The target is the AP2-like integrase N-terminal domain-containing protein from Sulfobacillus.

Target sequence, whose residues carry no prefix: MSKRPKDPYAVEPRKLDSGRWKGRVVRYDPDTGKRREMTQTFDTKKDAKNWAEKEAAQYREDPQRTPLAKKR

Starting antibody Fv, numbered sequentially along its heavy (H:) and light (L:) chains: VH: QVQLVQSGAEVKKPGASVKVSCKASGYTFLSYRINWVRQAPGQGLEWMGEIDPEFGVTFYDEKFQGRVTMTRDTSISTAYMELSRLRSDDTAVYYCARLFHGGGHGLDYWGQGTTVTVSS VL: DIQMTQSPSFLSASVGDRVTITCRASQSVYNYLAWYQQKPEKAPKRLIYKASTLQSGVPSRFSGSGSGTEFTLTISSLQPEDFATYYCQQHRFEPSTFGQGTKLEIK

Predicted starting complex, target first:
Amino acid sequence: MSKRPKDPYAVEPRKLDSGRWKGRVVRYDPDTGKRREMTQTFDTKKDAKNWAEKEAAQYREDPQRTPLAKKR
Amino acid sequence: QVQLVQSGAEVKKPGASVKVSCKASGYTFLSYRINWVRQAPGQGLEWMGEIDPEFGVTFYDEKFQGRVTMTRDTSISTAYMELSRLRSDDTAVYYCARLFHGGGHGLDYWGQGTTVTVSS
Amino acid sequence: DIQMTQSPSFLSASVGDRVTITCRASQSVYNYLAWYQQKPEKAPKRLIYKASTLQSGVPSRFSGSGSGTEFTLTISSLQPEDFATYYCQQHRFEPSTFGQGTKLEIK
């Protein structure tokens, strides 16, 4: 059994009713394999996309890091 | 060469707020997260939260929920931590520290600390 | 939240002694564990990261070992300048957490 989690990836930002943009990052829990999505809201699509790509890259370099507390 | 220089000591009354600054130099400010850690007199280190200075995204320990705000001004490479509704048990030294990018390595550079005294 | 428990909380030893400080995590933190030295009225200084990697400029008498839930910091031959308080920190999980500290006094 592989213990290597699947690679995290950025999802295309989603436009909200407010006109703002949800950045979206998918990662897989290294202990359980469960899919987890982190999100953050930005004023522009560019920022939402760039944030998600940066987060995915950081999780790729730190695949065992697992936040426990609620996102802010 | 990497430096984090914090604002000076503060004396506050209960119920007031304090805002501590942390000016970064010697590295690319946007590339590393800034953590805030405090230490009450005679006590251990207590993690408060972090900020990603590129996007202003924060994470706070729930102990400080509703009382702490972490911000930054990217034009002057400075991070800020504001703690409101101060109590006597908020008396502590407050540190900013840089989180090493790309490896999960902990806090490699620390500011000198800012003493905040809350006297009733 | 991940609890980090250090032992001992207080340690008195002589110059030249071999000293071991332990840190136990309530859940696996893999190797996302750092050790810090703090002298009175000074900011902490990182000694070891990734459980066992020695920070550049730190004397080789310091070493770290362990993974998962149990970690040790070892000083192979204690020197007078090693008087300090030592902390472990996990940052696999947010919020990050520190051990309660080990105060080391030199006899």

Nothing here has been assayed; every structure and every effect on binding is a model's prediction.

## Variant 1: L:His91

The L:p.His91Asn change seems to help predicted binding. In CDR-L3, histidine only grazes the target's Arg65, whereas asparagine forms a backbone hydrogen bond with it. Nearby, L:Lys50 gains a salt bridge to Asp62 and L:Arg92 a hydrogen bond to Thr66, although H:Glu50 loses its bridge to Arg65. The smaller side chain may let the light chain settle against this target loop. This variant becomes the current lead.

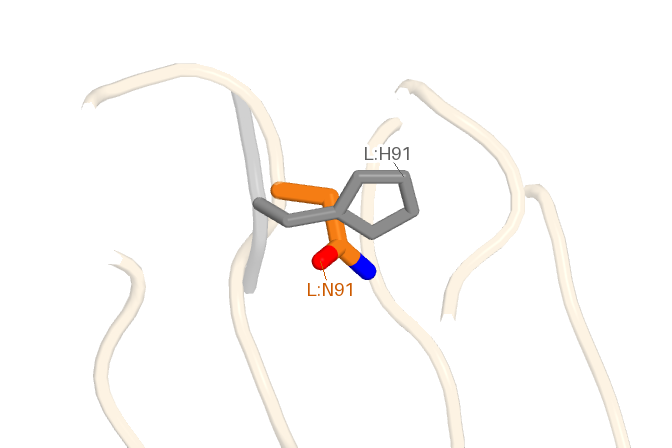
L:p.His91Asn, with the old side chain gray and the new one orange; target residues, blue in close-ups, are too distant to appear here. Dashes in these pictures mark polar contacts in a single prediction; the text goes by what most predictions agree on, which may be fewer bonds.

## Variant 2: H:Phe55

Scoring of H:p.Phe55Leu against the target places its predicted binding far below the current lead's. This CDR-H2 phenylalanine rests against Phe42 on a target strand and Asn50, Trp51 and Lys54 on a helix. The leucine variant cannot be placed reliably, so its contacts are unknown. A broad aromatic ring is probably needed to span this surface.

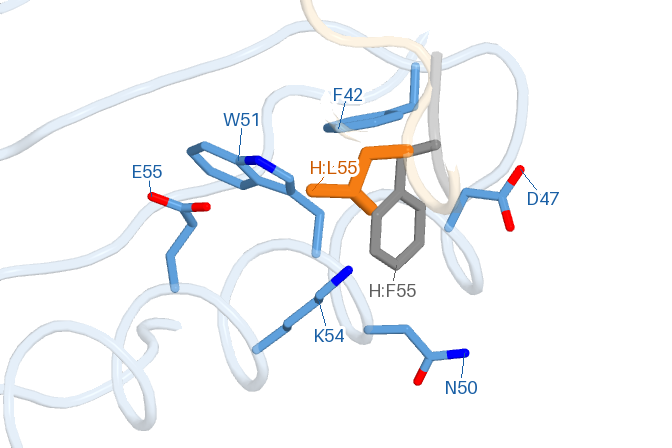
H:p.Phe55Leu laid onto the earlier pose, with target Phe42, Asn50, Trp51 and Lys54.

## Variant 3: L:Tyr30

Here is the call for L:p.Tyr30Lys: predicted binding is down. The CDR-L1 tyrosine hydrogen-bonds to Asp31 and lies against Gln64. Lysine forms a salt bridge with Asp31 and adds a hydrogen bond to Gln64, but H:Gly104 loses its backbone bond to Asp62, and L:Arg92 loses contacts with Arg65 and Thr66. The new charge pair apparently does not repay these losses.

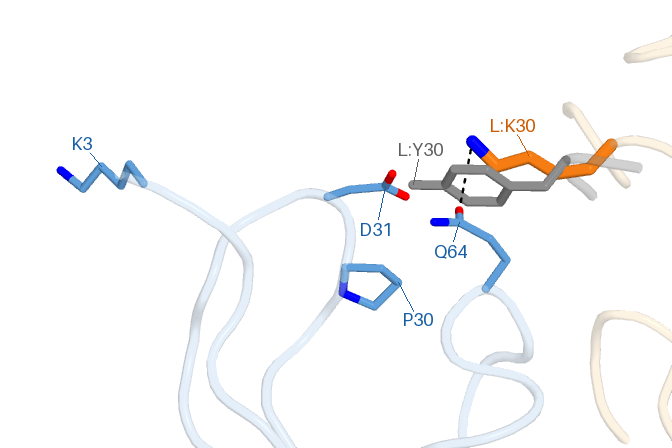
L:p.Tyr30Lys beside target Pro30, Asp31 and Gln64.

## Variant 4: H:Val57

From what the model says, H:p.Val57Asn likely diminishes binding greatly. Valine in CDR-H2 touches the strand residues Gln40 and Phe42, while asparagine retains only Gln40. A polar amide is presumably a poor substitute for valine's methyl groups beside the Phe42 ring.

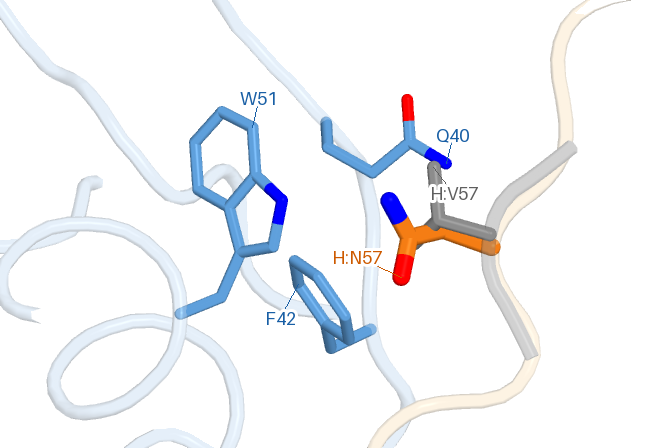
H:p.Val57Asn with target Gln40, Phe42 and Trp51.

## Variant 5: L:Tyr32

By the model's reckoning, the L:p.Tyr32Trp variant is a far weaker binder than the current lead. This CDR-L1 tyrosine lies along Asp62, Gln64 and Arg65 and hydrogen-bonds to the Gln64 backbone. No dependable structure emerges with tryptophan. It is also aromatic, but its extra bulk and missing hydroxyl may both suit this loop poorly.

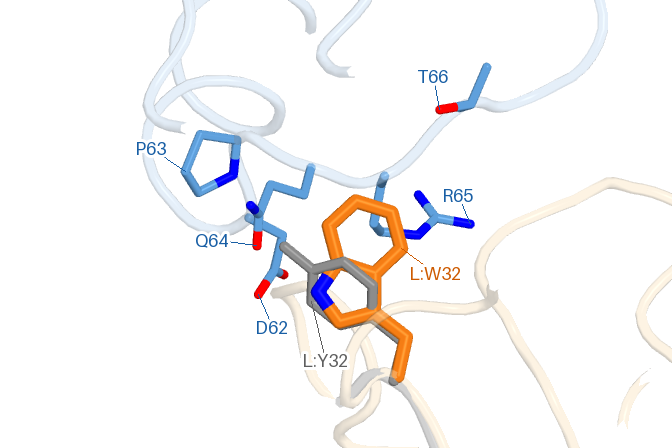
L:p.Tyr32Trp laid onto the earlier pose, beside target Asp62 through Thr66.

## Variant 6: H:Ile34 and H:His105

Against the current lead, the H:p.Ile34Met + H:p.His105Arg variant wins on predicted affinity. H:His105 in CDR-H3 only brushes Asp62, whereas the longer, positively charged arginine forms a salt bridge with Glu61. Gln58 also trades a hydrogen bond with H:Arg33 for a backbone bond with H:Gly102. In CDR-H1, neither H:Ile34 nor H:Met34 touches the target consistently. The salt bridge is a plausible explanation, but neither mutation is tested alone. Both are carried forward.

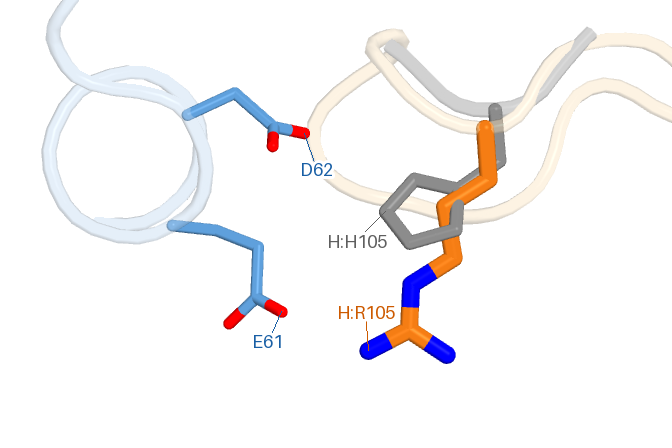
H:p.His105Arg with target Glu61 and Asp62.

## Variant 7: H:Gly104 and L:Tyr32

The H:p.Gly104Arg + L:p.Tyr32Gln change seems to hurt predicted binding. Arginine in CDR-H3 keeps glycine's backbone bond to Asp62 but sets a positive charge against Arg65. Glutamine hydrogen-bonds to Asp62 while giving up tyrosine's packing and its bond to Gln64. The bridge from L:Lys50 to Asp62 also disappears. Charge repulsion, lost packing or both could be responsible.

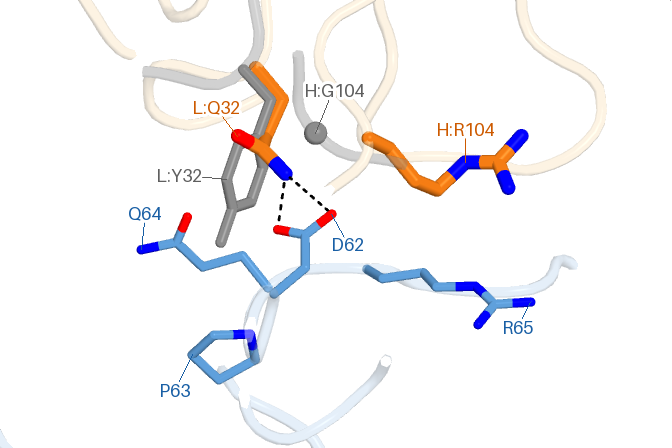
H:p.Gly104Arg + L:p.Tyr32Gln around target Asp62 through Arg65.

## Variant 8: L:Tyr30 and L:Asn91

Scoring of L:p.Tyr30Arg + L:p.Asn91Arg puts the pair far below the current lead in computed binding. L:Arg30 bridges to Asp31 and hydrogen-bonds to Gln64, as lysine does there. L:Arg91 loses asparagine's backbone bond and scarcely meets Arg65, and L:Lys50 parts from Asp62. A bulky cation may be unwelcome near Arg65, though the two mutations' effects cannot be separated.

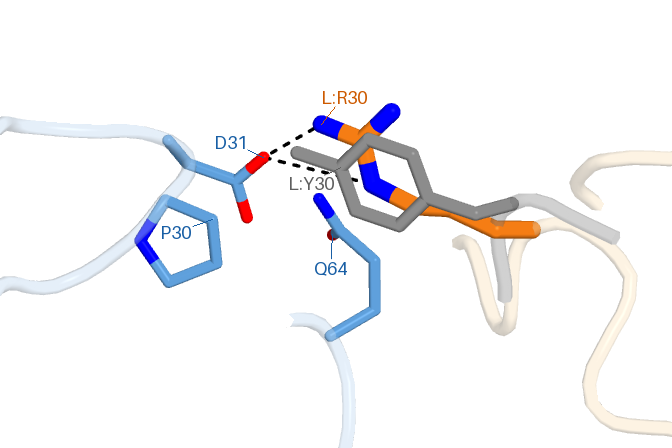
L:p.Tyr30Arg with target Pro30, Asp31 and Gln64.

## Variant 9: L:Glu94

The call for L:p.Glu94Phe is that predicted binding is sharply down. This CDR-L3 glutamate forms a salt bridge with Arg65, which phenylalanine cannot do. The variant's placement is too uncertain to assign new contacts, but the loss of this charge partner is a reasonable explanation.

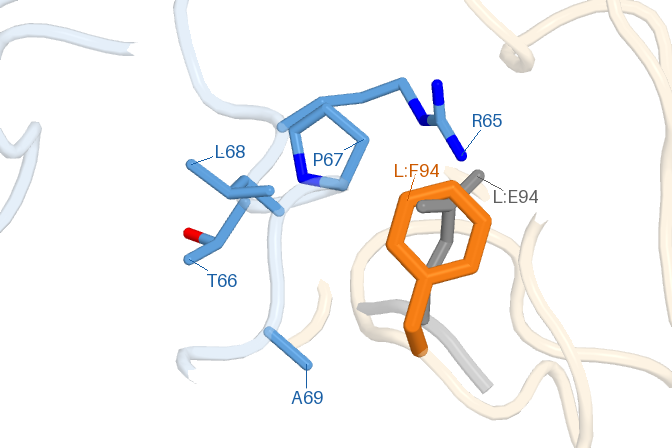
L:p.Glu94Phe laid onto the earlier pose, beside target Arg65 through Ala69.

## Variant 10: L:Tyr32 and L:Lys50

According to the model, L:p.Tyr32Lys + L:p.Lys50Arg likely weakens binding severely. L:Lys32 takes over the salt bridge to Asp62, while L:Arg50 in CDR-L2 makes no lasting contact. Of tyrosine's interactions, only packing against Gln64 survives, and heavy-chain backbone bonds to Lys54, Gln58 and Asp62 are lost. Relocating the bridge appears to offer nothing in return.

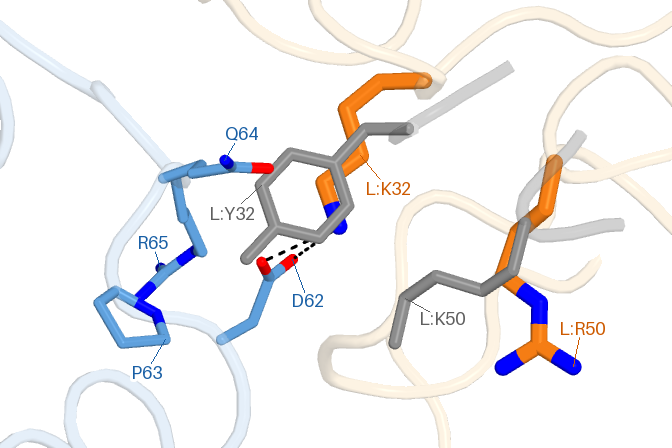
L:p.Tyr32Lys + L:p.Lys50Arg with target Asp62 through Arg65.

## Variant 11: H:Gly102

The model reckons H:p.Gly102Asp a much weaker binder than the current lead. This CDR-H3 glycine makes backbone hydrogen bonds with Gln58 and Arg65. Aspartate loses them and brings a negative charge near Asp62, which also separates from H:Gly104 and L:Lys50. Repulsion probably contributes, and adding a side chain may itself disturb the loop's shape.

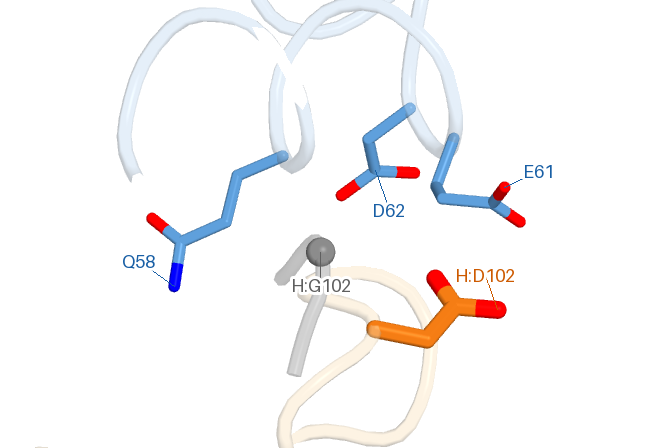
H:p.Gly102Asp near target Gln58, Glu61 and Asp62.

## Variant 12: H:Leu30 and L:Asn91

Against the current lead, H:p.Leu30Ile + L:p.Asn91Ser roughly ties on predicted affinity. Isoleucine in CDR-H1 preserves leucine's backbone bond to Lys54. Serine loses asparagine's bond to Arg65, and H:Gly102 its bond to Gln58, so the contacts do not readily explain the tie. Compactness at L:91 may matter more than the bond. Neither mutation is kept.

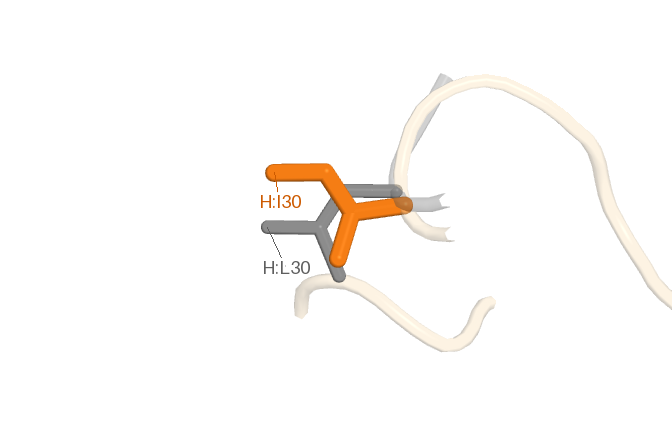
H:p.Leu30Ile, with no target residue near enough to draw.

## Variant 13: L:Tyr32

The L:p.Tyr32Pro change seems to hurt modelled binding badly. Proline still touches Gln64 but gives up the hydrogen bond to its backbone and the packing against Asp62 and Arg65. Its small ring probably cannot cover the surface that tyrosine does, and it may also constrain CDR-L1.

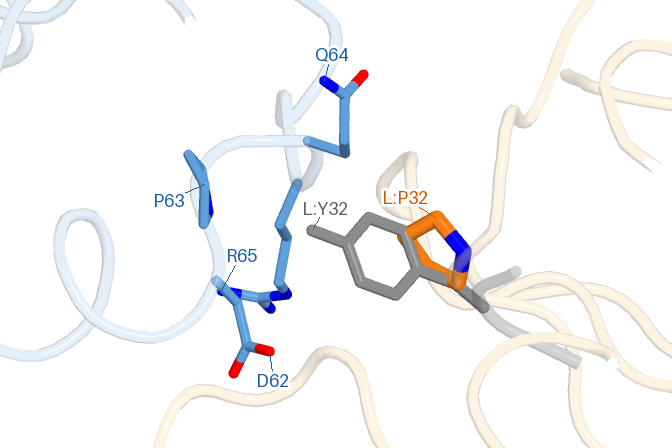
L:p.Tyr32Pro beside target Asp62 through Arg65.

## Variant 14: H:His101

Scoring of H:p.His101Phe places it above the current lead in predicted binding. In the current lead, this CDR-H3 histidine rests against Glu61 alone. Phenylalanine extends the contact along the helix to Ala57 and Gln58, with no contact changes elsewhere. Its nonpolar ring plausibly suits the alanine methyl and the aliphatic parts of the longer side chains. The mutation is carried forward.

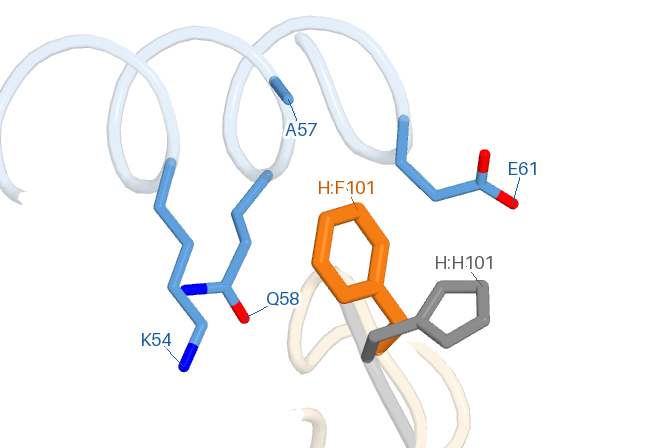
H:p.His101Phe with target Lys54, Ala57, Gln58 and Glu61.

## Variant 15: H:Arg33 and H:Gly103

Here is the call for H:p.Arg33His + H:p.Gly103Gln: expected binding is down steeply. H:Arg33 in CDR-H1 forms a salt bridge with Glu55, despite lying near the like-charged Arg65, and H:Gly103 in CDR-H3 makes a backbone bond with Asp62. The variant yields no trustworthy binding arrangement. The shorter, mostly neutral histidine may forfeit the bridge, or glutamine may distort the loop.

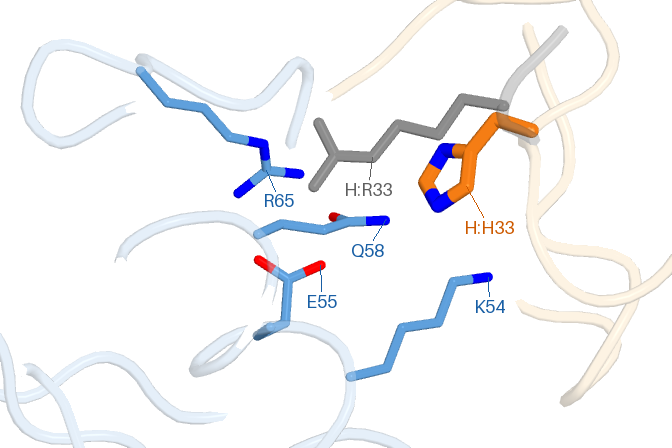
H:p.Arg33His with target Lys54, Glu55, Gln58 and Arg65.

## Variant 16: H:Gly102

From what the model says, H:p.Gly102Asn likely diminishes binding by a wide margin. Asparagine leans on Glu61 but loses glycine's backbone bonds to Gln58 and Arg65, while H:Arg105 loses its bridge to Glu61. Since a neutral residue also fares poorly here, charge alone is unlikely to explain the aspartate result. The loop probably needs glycine's small size or backbone freedom.

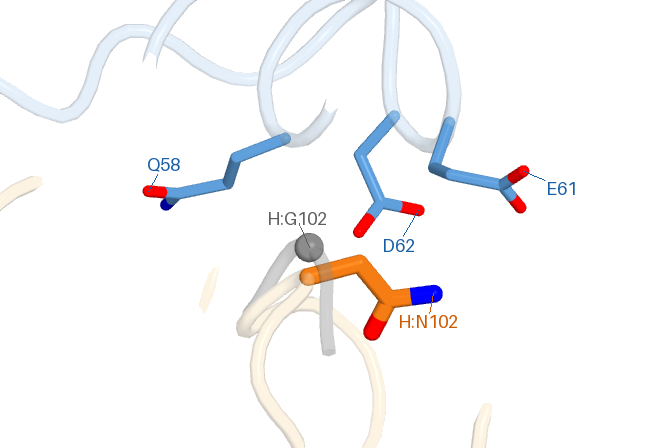
H:p.Gly102Asn near target Gln58, Glu61 and Asp62.

## The final design and what the target favors

The best design carries L:p.His91Asn + H:p.Ile34Met + H:p.His105Arg + H:p.His101Phe. It is predicted to bind far better than the starting antibody, and its interface is modelled with confidence.

Final sequence: VH: QVQLVQSGAEVKKPGASVKVSCKASGYTFLSYRMNWVRQAPGQGLEWMGEIDPEFGVTFYDEKFQGRVTMTRDTSISTAYMELSRLRSDDTAVYYCARLFFGGGRGLDYWGQGTTVTVSS VL: DIQMTQSPSFLSASVGDRVTITCRASQSVYNYLAWYQQKPEKAPKRLIYKASTLQSGVPSRFSGSGSGTEFTLTISSLQPEDFATYYCQQNRFEPSTFGQGTKLEIK

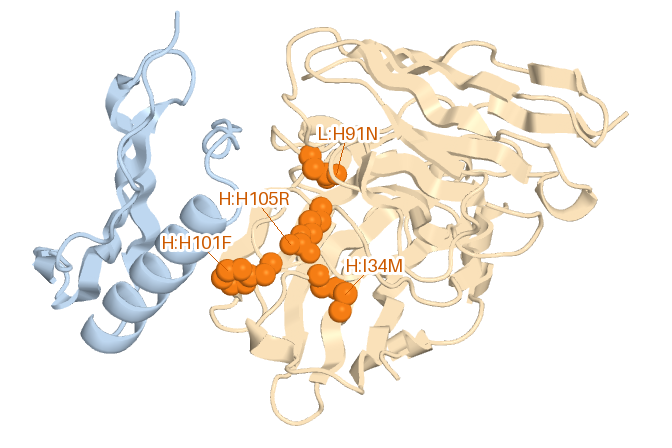
The final complex, with the target pale blue, the binder pale orange and side chains that differ from the start as orange spheres.

Along the target's helix and strand, the predictions favor nonpolar packing: H:Phe55 against Phe42 and Trp51, H:Val57 beside Phe42, and H:Phe101 across Ala57, Gln58 and Glu61. Complementary charges accompany this packing, with H:Asp52 and H:Glu54 facing Lys54, H:Arg33 facing Glu55 and H:Arg105 facing Glu61, although no variant isolates these pairs.

Against the target's loops, the predictions favor tyrosines at L:30 and L:32, an acidic partner for Arg65 at L:94, and probably a compact residue at L:91. The best design also pairs L:Lys50 with Asp62 and L:Arg92 with Asp31, and keeps glycines at H:102 to H:104 for backbone bonds to Gln58, Asp62 and Arg65.

They disfavor shrinking H:Phe55, making H:Val57 polar, replacing L:Tyr32 or L:Glu94, and adding a side chain at H:Gly102. Like charges placed beside Asp62 or Arg65 also appear risky, as does trading a well-placed tyrosine for a salt bridge.